The target is a nucleotidyltransferase domain-containing protein from a Thermoproteota archaeon, possibly just one domain of it: MLQRIEEKEKLRLYRLSKDEKRELIKRIKDILNEKDEIIVAIIYGSFLEGLNFRDIDVAVYVRKRINPLKYGAKLEKQLGELGFPFDVRLLNFAPPWFIKKVVETGLLLLDKEKIIDALHLAALEELGLDFR

The starting design is a 94-residue minibinder: MSGLPPEEFERLRERLRREMRQSGFAGMIREIMATALEEVLNGEMPLEEAIALLFYFLGKILRDAYSREEARDLEEYFLEQFREFRREVRRARQ

In silico complex, binder last:
Amino acid sequence: MLQRIEEKEKLRLYRLSKDEKRELIKRIKDILNEKDEIIVAIIYGSFLEGLNFRDIDVAVYVRKRINPLKYGAKLEKQLGELGFPFDVRLLNFAPPWFIKKVVETGLLLLDKEKIIDALHLAALEELGLDFR
Amino acid sequence: MSGLPPEEFERLRERLRREMRQSGFAGMIREIMATALEEVLNGEMPLEEAIALLFYFLGKILRDAYSREEARDLEEYFLEQFREFRREVRRARQ
């Protein structure tokens, strides 16, 4: 039953114009920027690839001492107040290949401590892809 | 390249590499199980809510698995860790 409800929501296809997406991105960035624990924020996935999307994928890197079980869900709920389903991933607990994908294909919203280049290189090195 | 001095960049890069070695979807499963156990035993979260959140995370992990074989392996690992989680909750309540 619970899975059926979630599947119905994810089957909905949303459509926004480029201007509407640009405004939504600004609102997402503003919400995330207010959270001192968020150091990096990246939008990725199908939201960036066209006018249609089923959800908005957001990856964050957070400073220490967050509850990995609750934080993502809490953030998804808050961002969902914007009217769309969000999927939040914590880069702190992601495998190197996922970090590489998100950094290389995503839209960087925040990098409060200038860590994005080090994060990217670290992921490449763990994958054996750091060609110097 | 970055806005950081070379020595600071190098230390940051090395720290991030260590964090990544602890990560991976198996590592994430271990972390969320440990957190759920702590939350339940400390009275911070009802058991039912913890279970719902754990299976929500399983769905996310399986959605992003690299292959069908990886998804099966991760699901099996998750279920093993979940059985241990349940055993630990029962032990603590005796």

The binder brings three helices to the site. Its first lies along the target's helical stretch from Ile115 to Glu126, which offers small hydrophobic side chains and an acidic end. Its second covers the target's Phe93 and reaches Leu69. Its third also touches Leu69, then runs toward the target's Glu76 and a charged cluster of Asp55, Asp57, Asp87 and Arg89.

The structures and binding effects here come from prediction rather than measurement, so they are presumably reasonable guesses. Each trial mutates the best design so far, which I call the template, and is compared with it.

The first trial, p.Met28Phe, is predicted to stabilize the complex. Met28, in the binder's second helix, rests against the target's Phe93, and the new ring keeps that partner while binder Glu31 gains a contact with the target's Pro68. A rigid aromatic side chain probably fits this hydrophobic patch more snugly than a flexible methionine. The mutation joins the template.

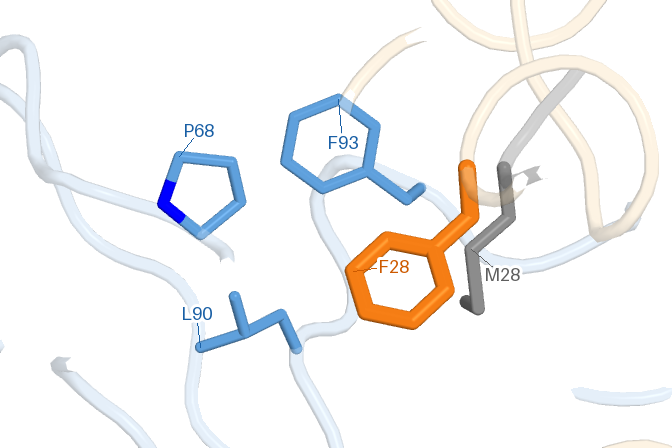
The p.Met28Phe mutation beside target Pro68, Leu90 and Phe93, with the old side chain in gray, the new one in orange and target residues in blue. In every panel, a dashed line is a polar contact in that particular model; the text follows the consensus of the predictions, so the two can differ.

With p.Phe57Asn, in the third helix, predicted affinity is higher again. The phenylalanine leans on the target's Leu69, whereas the asparagine hydrogen bonds to that residue's backbone. Binder Leu54 now reaches Leu69 and Tyr56 reaches the target's Ala73, although binder Lys60 loses its bond to the target's Val88 backbone. My reading is that the small amide satisfies a backbone group and lets neighbouring side chains take over the hydrophobic cover. Asn57 is carried forward.

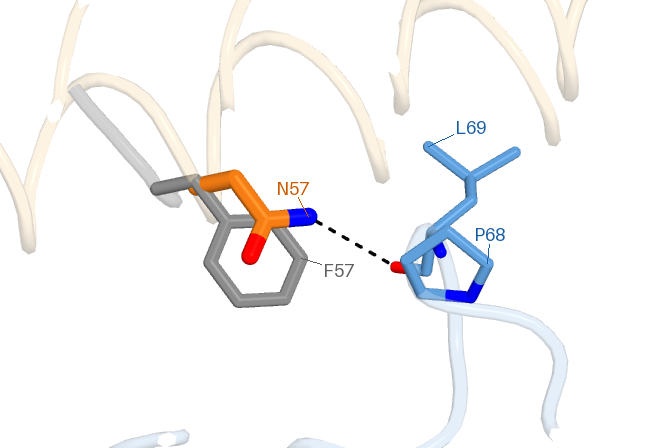
The p.Phe57Asn mutation with target Pro68 and Leu69.

Next comes p.Leu12Tyr, which leaves predicted affinity about the same. Leu12, in the first helix, sits against the target's Ile115 and Ala118. Tyrosine keeps Ile115 and adds a hydrogen bond to the target's Glu113, but gives up Ala118, and binder Ser2 slips off the target's Asp117. Gain and loss seem to cancel, and leucine stays.

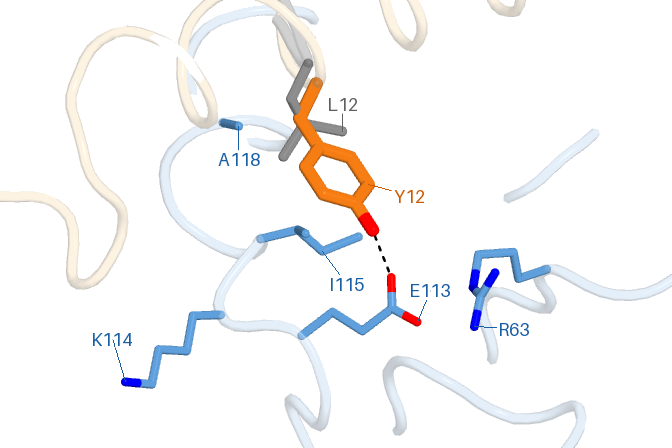
The p.Leu12Tyr mutation among target Glu113, Lys114, Ile115 and Ala118.

The mutation p.Leu54Phe is predicted to destabilize the complex. Leucine at this third-helix position fits against the target's Leu69, but the larger ring only grazes it. Binder Ala36 and Met45 pick up contacts nearby, while Phe28 loses the target's Pro68 and Asp64 loses its packing against the target's Arg89. The ring probably cannot occupy the leucine's space without shifting the interface, and the template keeps Leu54.

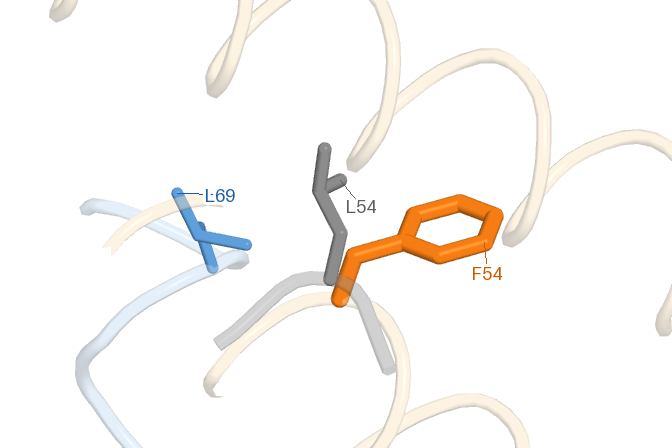
The p.Leu54Phe mutation next to target Leu69.

Trying p.Leu4Val has no real effect on predicted affinity. Both side chains touch the target's Lys114 from the binder's N-terminal loop, and no other contact changes. This peripheral position seems indifferent to the shortening, and the mutation is not kept.

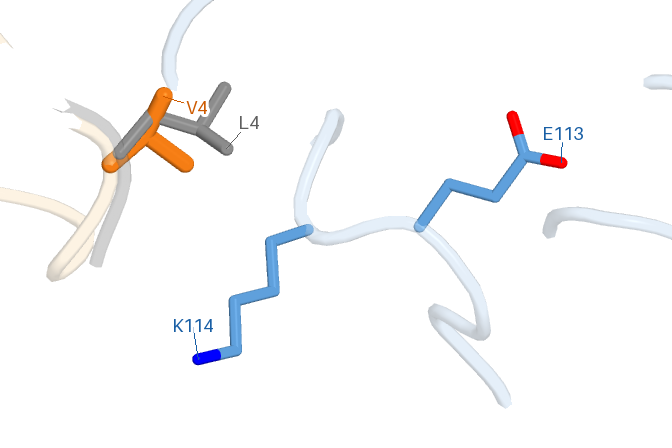
The p.Leu4Val mutation near target Glu113 and Lys114.

The following trial combines p.Arg15Glu, p.Glu39Asp, p.Asn42Ser and p.Tyr56His, and predicted affinity is higher. Binder position 15 goes from brushing the target's Tyr61 to brushing its Arg63, where an acid may be more welcome than a base. Asp39 preserves the hydrogen bond to the target's Asn67, and position 42 has no lasting contact either way. His56 keeps the hydrogen bond to the target's Glu76 but lets go of Ala73.

Meanwhile binder Lys60 trades its salt bridge with the target's Asp87 for a renewed bond to the Val88 backbone, and binder Phe25 meets the target's Trp97. No single mutation can be credited, and all four enter the template.

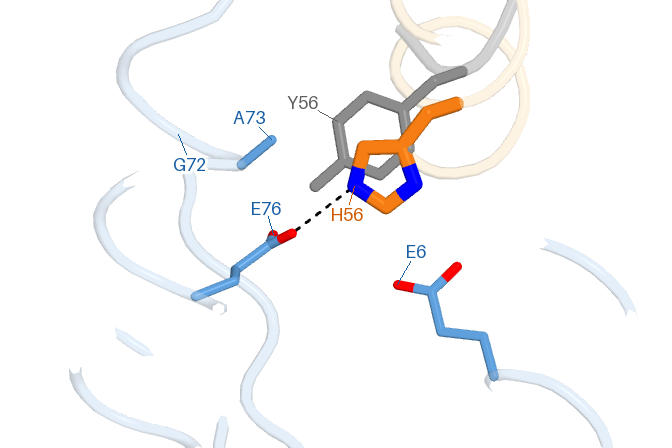
The p.Tyr56His mutation with target Glu6, Gly72, Ala73 and Glu76.

With p.Asp64Gly, the complex is predicted to be about as stable as before. Asp64, at the end of the third helix, forms a salt bridge with the target's Arg89 and touches its Phe98. Glycine loses the bridge and the Phe98 contact, and binder Phe25 leaves the target's Trp97. Apparently these contribute little on balance, perhaps because pairing charges also costs them their water. The template is unchanged.

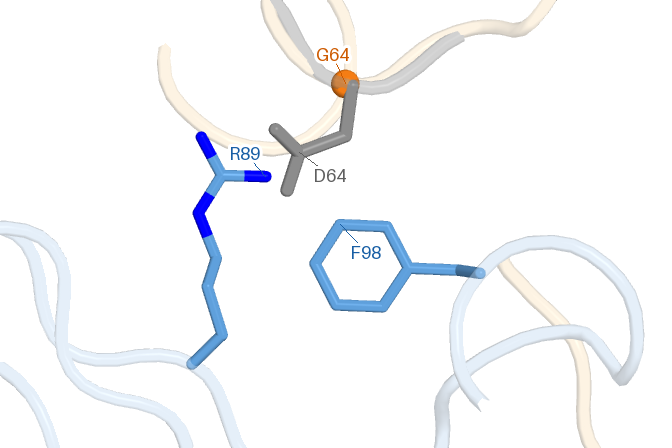
The p.Asp64Gly mutation beside target Arg89 and Phe98.

Together, p.Glu19Leu, p.Glu31Asp, p.Asn57Lys and p.Arg63Ala are predicted to destabilize the complex severely. The binder can no longer be placed reliably, so only the old contacts are known. Glu19 hydrogen bonds to the target's Tyr61, Glu31 lies against its Pro68 and Phe93, Asn57 bonds to its Leu69 backbone, and binder Arg63 pairs with its aspartate cluster. Leucine cannot make that hydrogen bond, and a long, charged lysine may suit the asparagine's space poorly, but the cause is unresolved. The set is discarded.

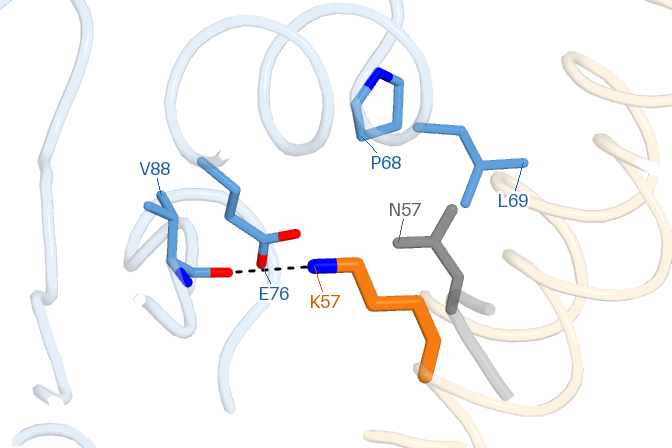
The p.Asn57Lys mutation with target Pro68, Leu69, Glu76 and Val88.

On its own, p.Arg63Tyr leaves predicted affinity essentially unchanged. The binder's arginine, in the third helix, forms salt bridges with the target's Asp55, Asp57 and Asp87, but also sits near the target's positive Lys10 and Arg89. Tyrosine gives all this up and merely skims Arg89. Attraction and repulsion may nearly cancel in this mixed patch. Arginine is retained.

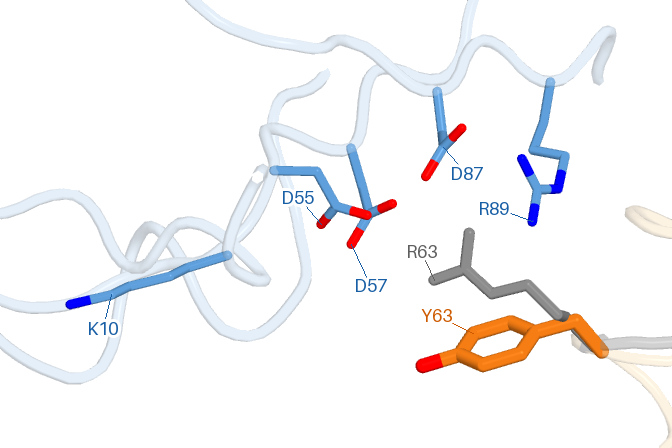
The p.Arg63Tyr mutation facing target Lys10, Asp55, Asp57, Asp87 and Arg89.

At the same position, p.Arg63Gln is neutral for the predicted stability of the complex. Glutamine replaces the charged interactions with a hydrogen bond to the target's Arg89, and binder Phe25 loses the target's Trp97. Since two quite different uncharged residues can stand in for arginine, its salt bridges appear dispensable. The template stays as it is.

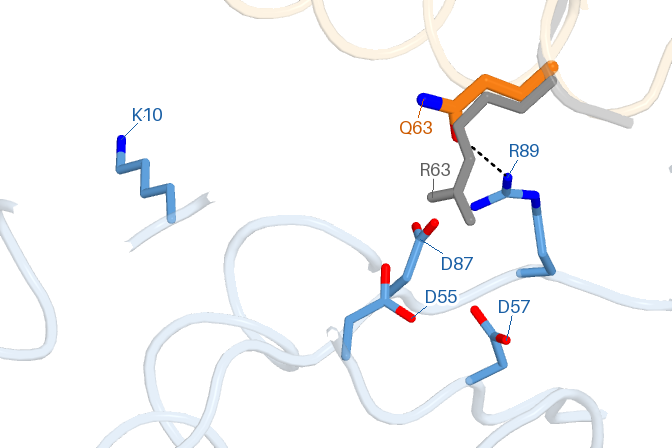
The p.Arg63Gln mutation facing target Lys10, Asp55, Asp57, Asp87 and Arg89.

For the combination of p.Ser2Arg, p.Arg17Tyr, p.Glu31Phe and p.Ala36Leu, predicted affinity is far lower, and no trustworthy arrangement of the complex emerges. In the template, Ser2 touches the target's Asp117, while Arg17 lies over its Ala122 and forms salt bridges with Glu125 and Glu126. Tyrosine cannot supply that charge. The larger residues at binder positions 31 and 36 could also crowd the target's Pro68, Phe93 and Leu69. These possibilities cannot be separated, and none of the mutations is kept.

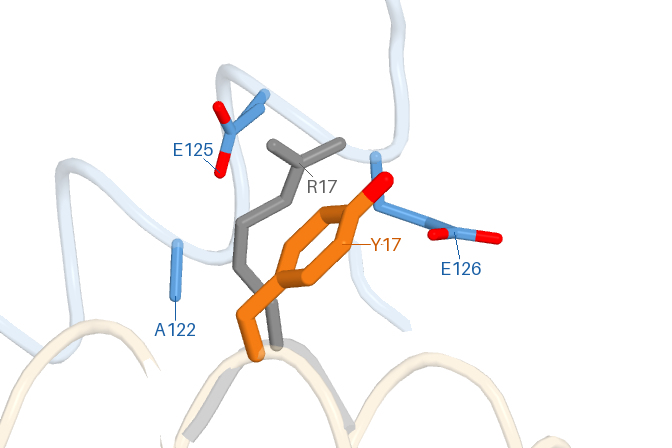
The p.Arg17Tyr mutation with target Ala122, Glu125 and Glu126.

The mutation p.Phe9Met makes little difference to predicted affinity. Phe9, in the first helix, spans the target's Asp117, Ala118 and Leu121, whereas methionine reaches only Ala118. Binder Glu14 also comes near the like-charged target Glu125, and Phe25 loses the target's Trp97. The contacts do not explain why this is tolerated. Phenylalanine remains.

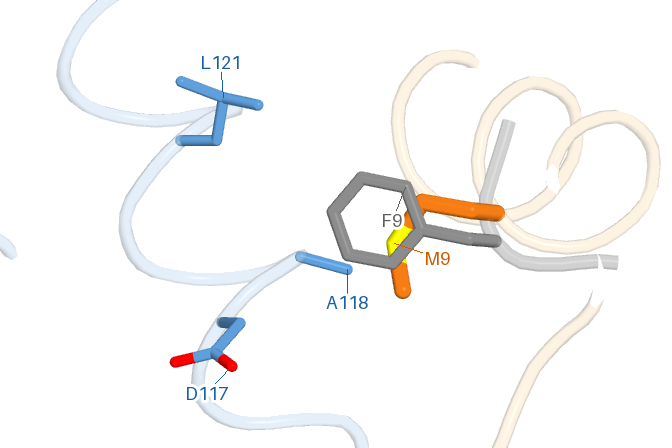
The p.Phe9Met mutation against target Asp117, Ala118 and Leu121.

With p.Leu53Ala, predicted affinity is lower. Leu53, in the third helix, covers the target's Leu69 and Lys70, and alanine reaches only Leu69. Binder Met45 takes up a contact with Lys70 and Ser23 bonds to the target's Asn92 backbone, while Phe25 loses the target's Trp97. The gains apparently cannot replace the hydrophobic surface the leucine buries, so Leu53 stays.

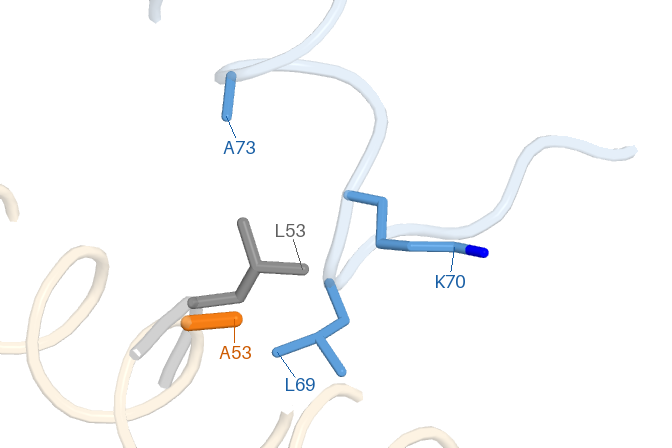
The p.Leu53Ala mutation with target Leu69, Lys70 and Ala73.

A trial of p.Gly3Trp, p.Arg21His, p.Leu53Glu and p.Arg63Glu is predicted to destabilize the complex greatly. Trp3, like the glycine, hardly reaches the target's Lys114. His21 turns a salt bridge with the target's Glu126 into a hydrogen bond. Glu53 puts a charge against the target's Leu69 and loses Lys70, and Glu63 replaces salt bridges with a like-charge approach to the target's Asp87. Binder Gly24 also loses its backbone hydrogen bond with the target's Phe93. Both new acids look unfavorable, though neither is tested alone, and the set is dropped.

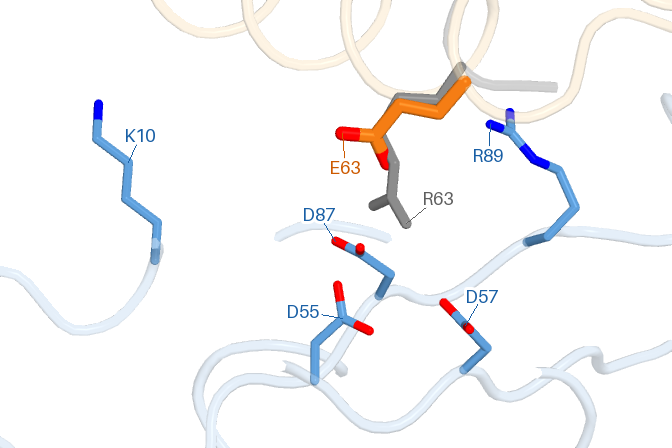
The p.Arg63Glu mutation facing target Lys10, Asp55, Asp57, Asp87 and Arg89.

When p.Arg13Met, p.Leu53Tyr, p.Asp64Glu and p.Ala65Arg are made together, predicted affinity is much lower. Met13 keeps the target's Leu121 and Ala122 and adds Ala118, but loses the salt bridge to Glu125. Tyr53 extends the leucine's contacts to the target's Ala73, Glu64 keeps the bridge to its Arg89 but loses Phe98, and position 65 stays at the fringe of its Trp97.

Binder Glu15 and Glu19 gain salt bridges with the target's Lys64, yet Phe9 and Arg17 lose some of their packing. The first helix may be seated less well, although no one mutation can be blamed. The template is kept.

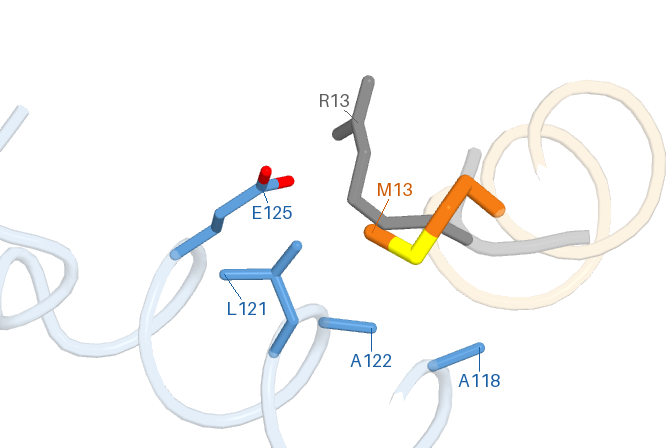
The p.Arg13Met mutation with target Ala118, Leu121, Ala122 and Glu125.

The set p.Arg13Phe, p.Glu19Asp, p.Ala50Pro and p.Leu53Lys is predicted to destabilize the complex sharply, leaving the binder's position uncertain. Phenylalanine cannot reproduce Arg13's bridge to the target's Glu125, and aspartate may be too short to reach its Tyr61. Ala50 has only a marginal contact with the target's Leu69, but proline could distort the third helix, and lysine puts a charge where Leu53 covers Leu69 and Lys70. Any of these could contribute, and none is adopted.

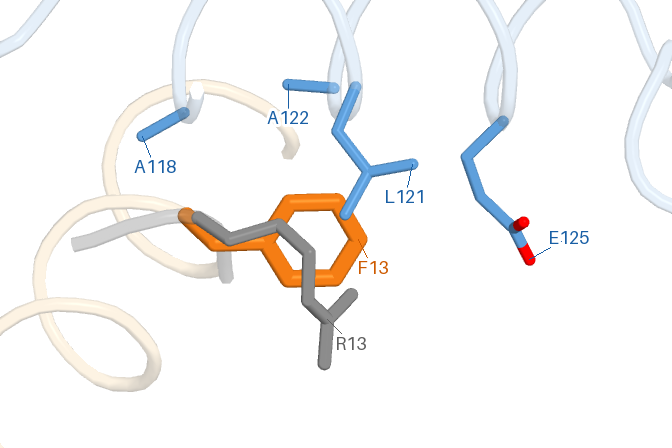
The p.Arg13Phe mutation with target Ala118, Leu121, Ala122 and Glu125.

The best design overall carries p.Arg15Glu, p.Met28Phe, p.Glu39Asp, p.Asn42Ser, p.Tyr56His and p.Phe57Asn. Its predicted affinity is far higher than that of the starting design, and its interface is modelled with confidence.

Its sequence is: MSGLPPEEFERLREELRREMRQSGFAGFIREIMATALEDVLSGEMPLEEAIALLFHNLGKILRDAYSREEARDLEEYFLEQFREFRREVRRARQ

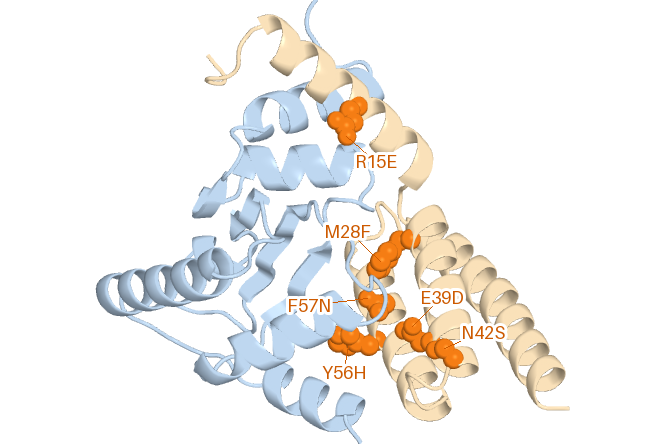
The final complex, with the target in pale blue, the binder in pale orange and side chains that differ from the start as orange spheres.

The predictions favor a well-fitted cover over the target's Pro68, Leu69 and Phe93. That means an aromatic ring at binder position 28, leucines at 53 and 54, and a small polar side chain at 57 that can bond to the Leu69 backbone. Shrinking Leu53 to alanine and enlarging Leu54 to phenylalanine both lower predicted affinity.

Along the target's Ile115 to Glu126 stretch, the favored design has hydrophobic Leu16 and Met20, with Arg13, Arg17 and Arg21 facing the glutamates. Those arginines, along with binder Glu19 and Glu31, change only in unfavorable combinations, so keeping them is prudent though not shown to be necessary. The same caution applies to placing a charge at binder position 53, an acid at 63 or a proline at 50. His56 and Asp39 supply hydrogen bonds to the target's Glu76 and Asn67, but are supported only as part of a group.

Binder positions 4, 9, 12, 63 and 64 each tolerate the single substitutions tried. In these predictions, the fit around the target's Leu69 and Phe93 matters more than salt bridges to its mixed charges around Arg89.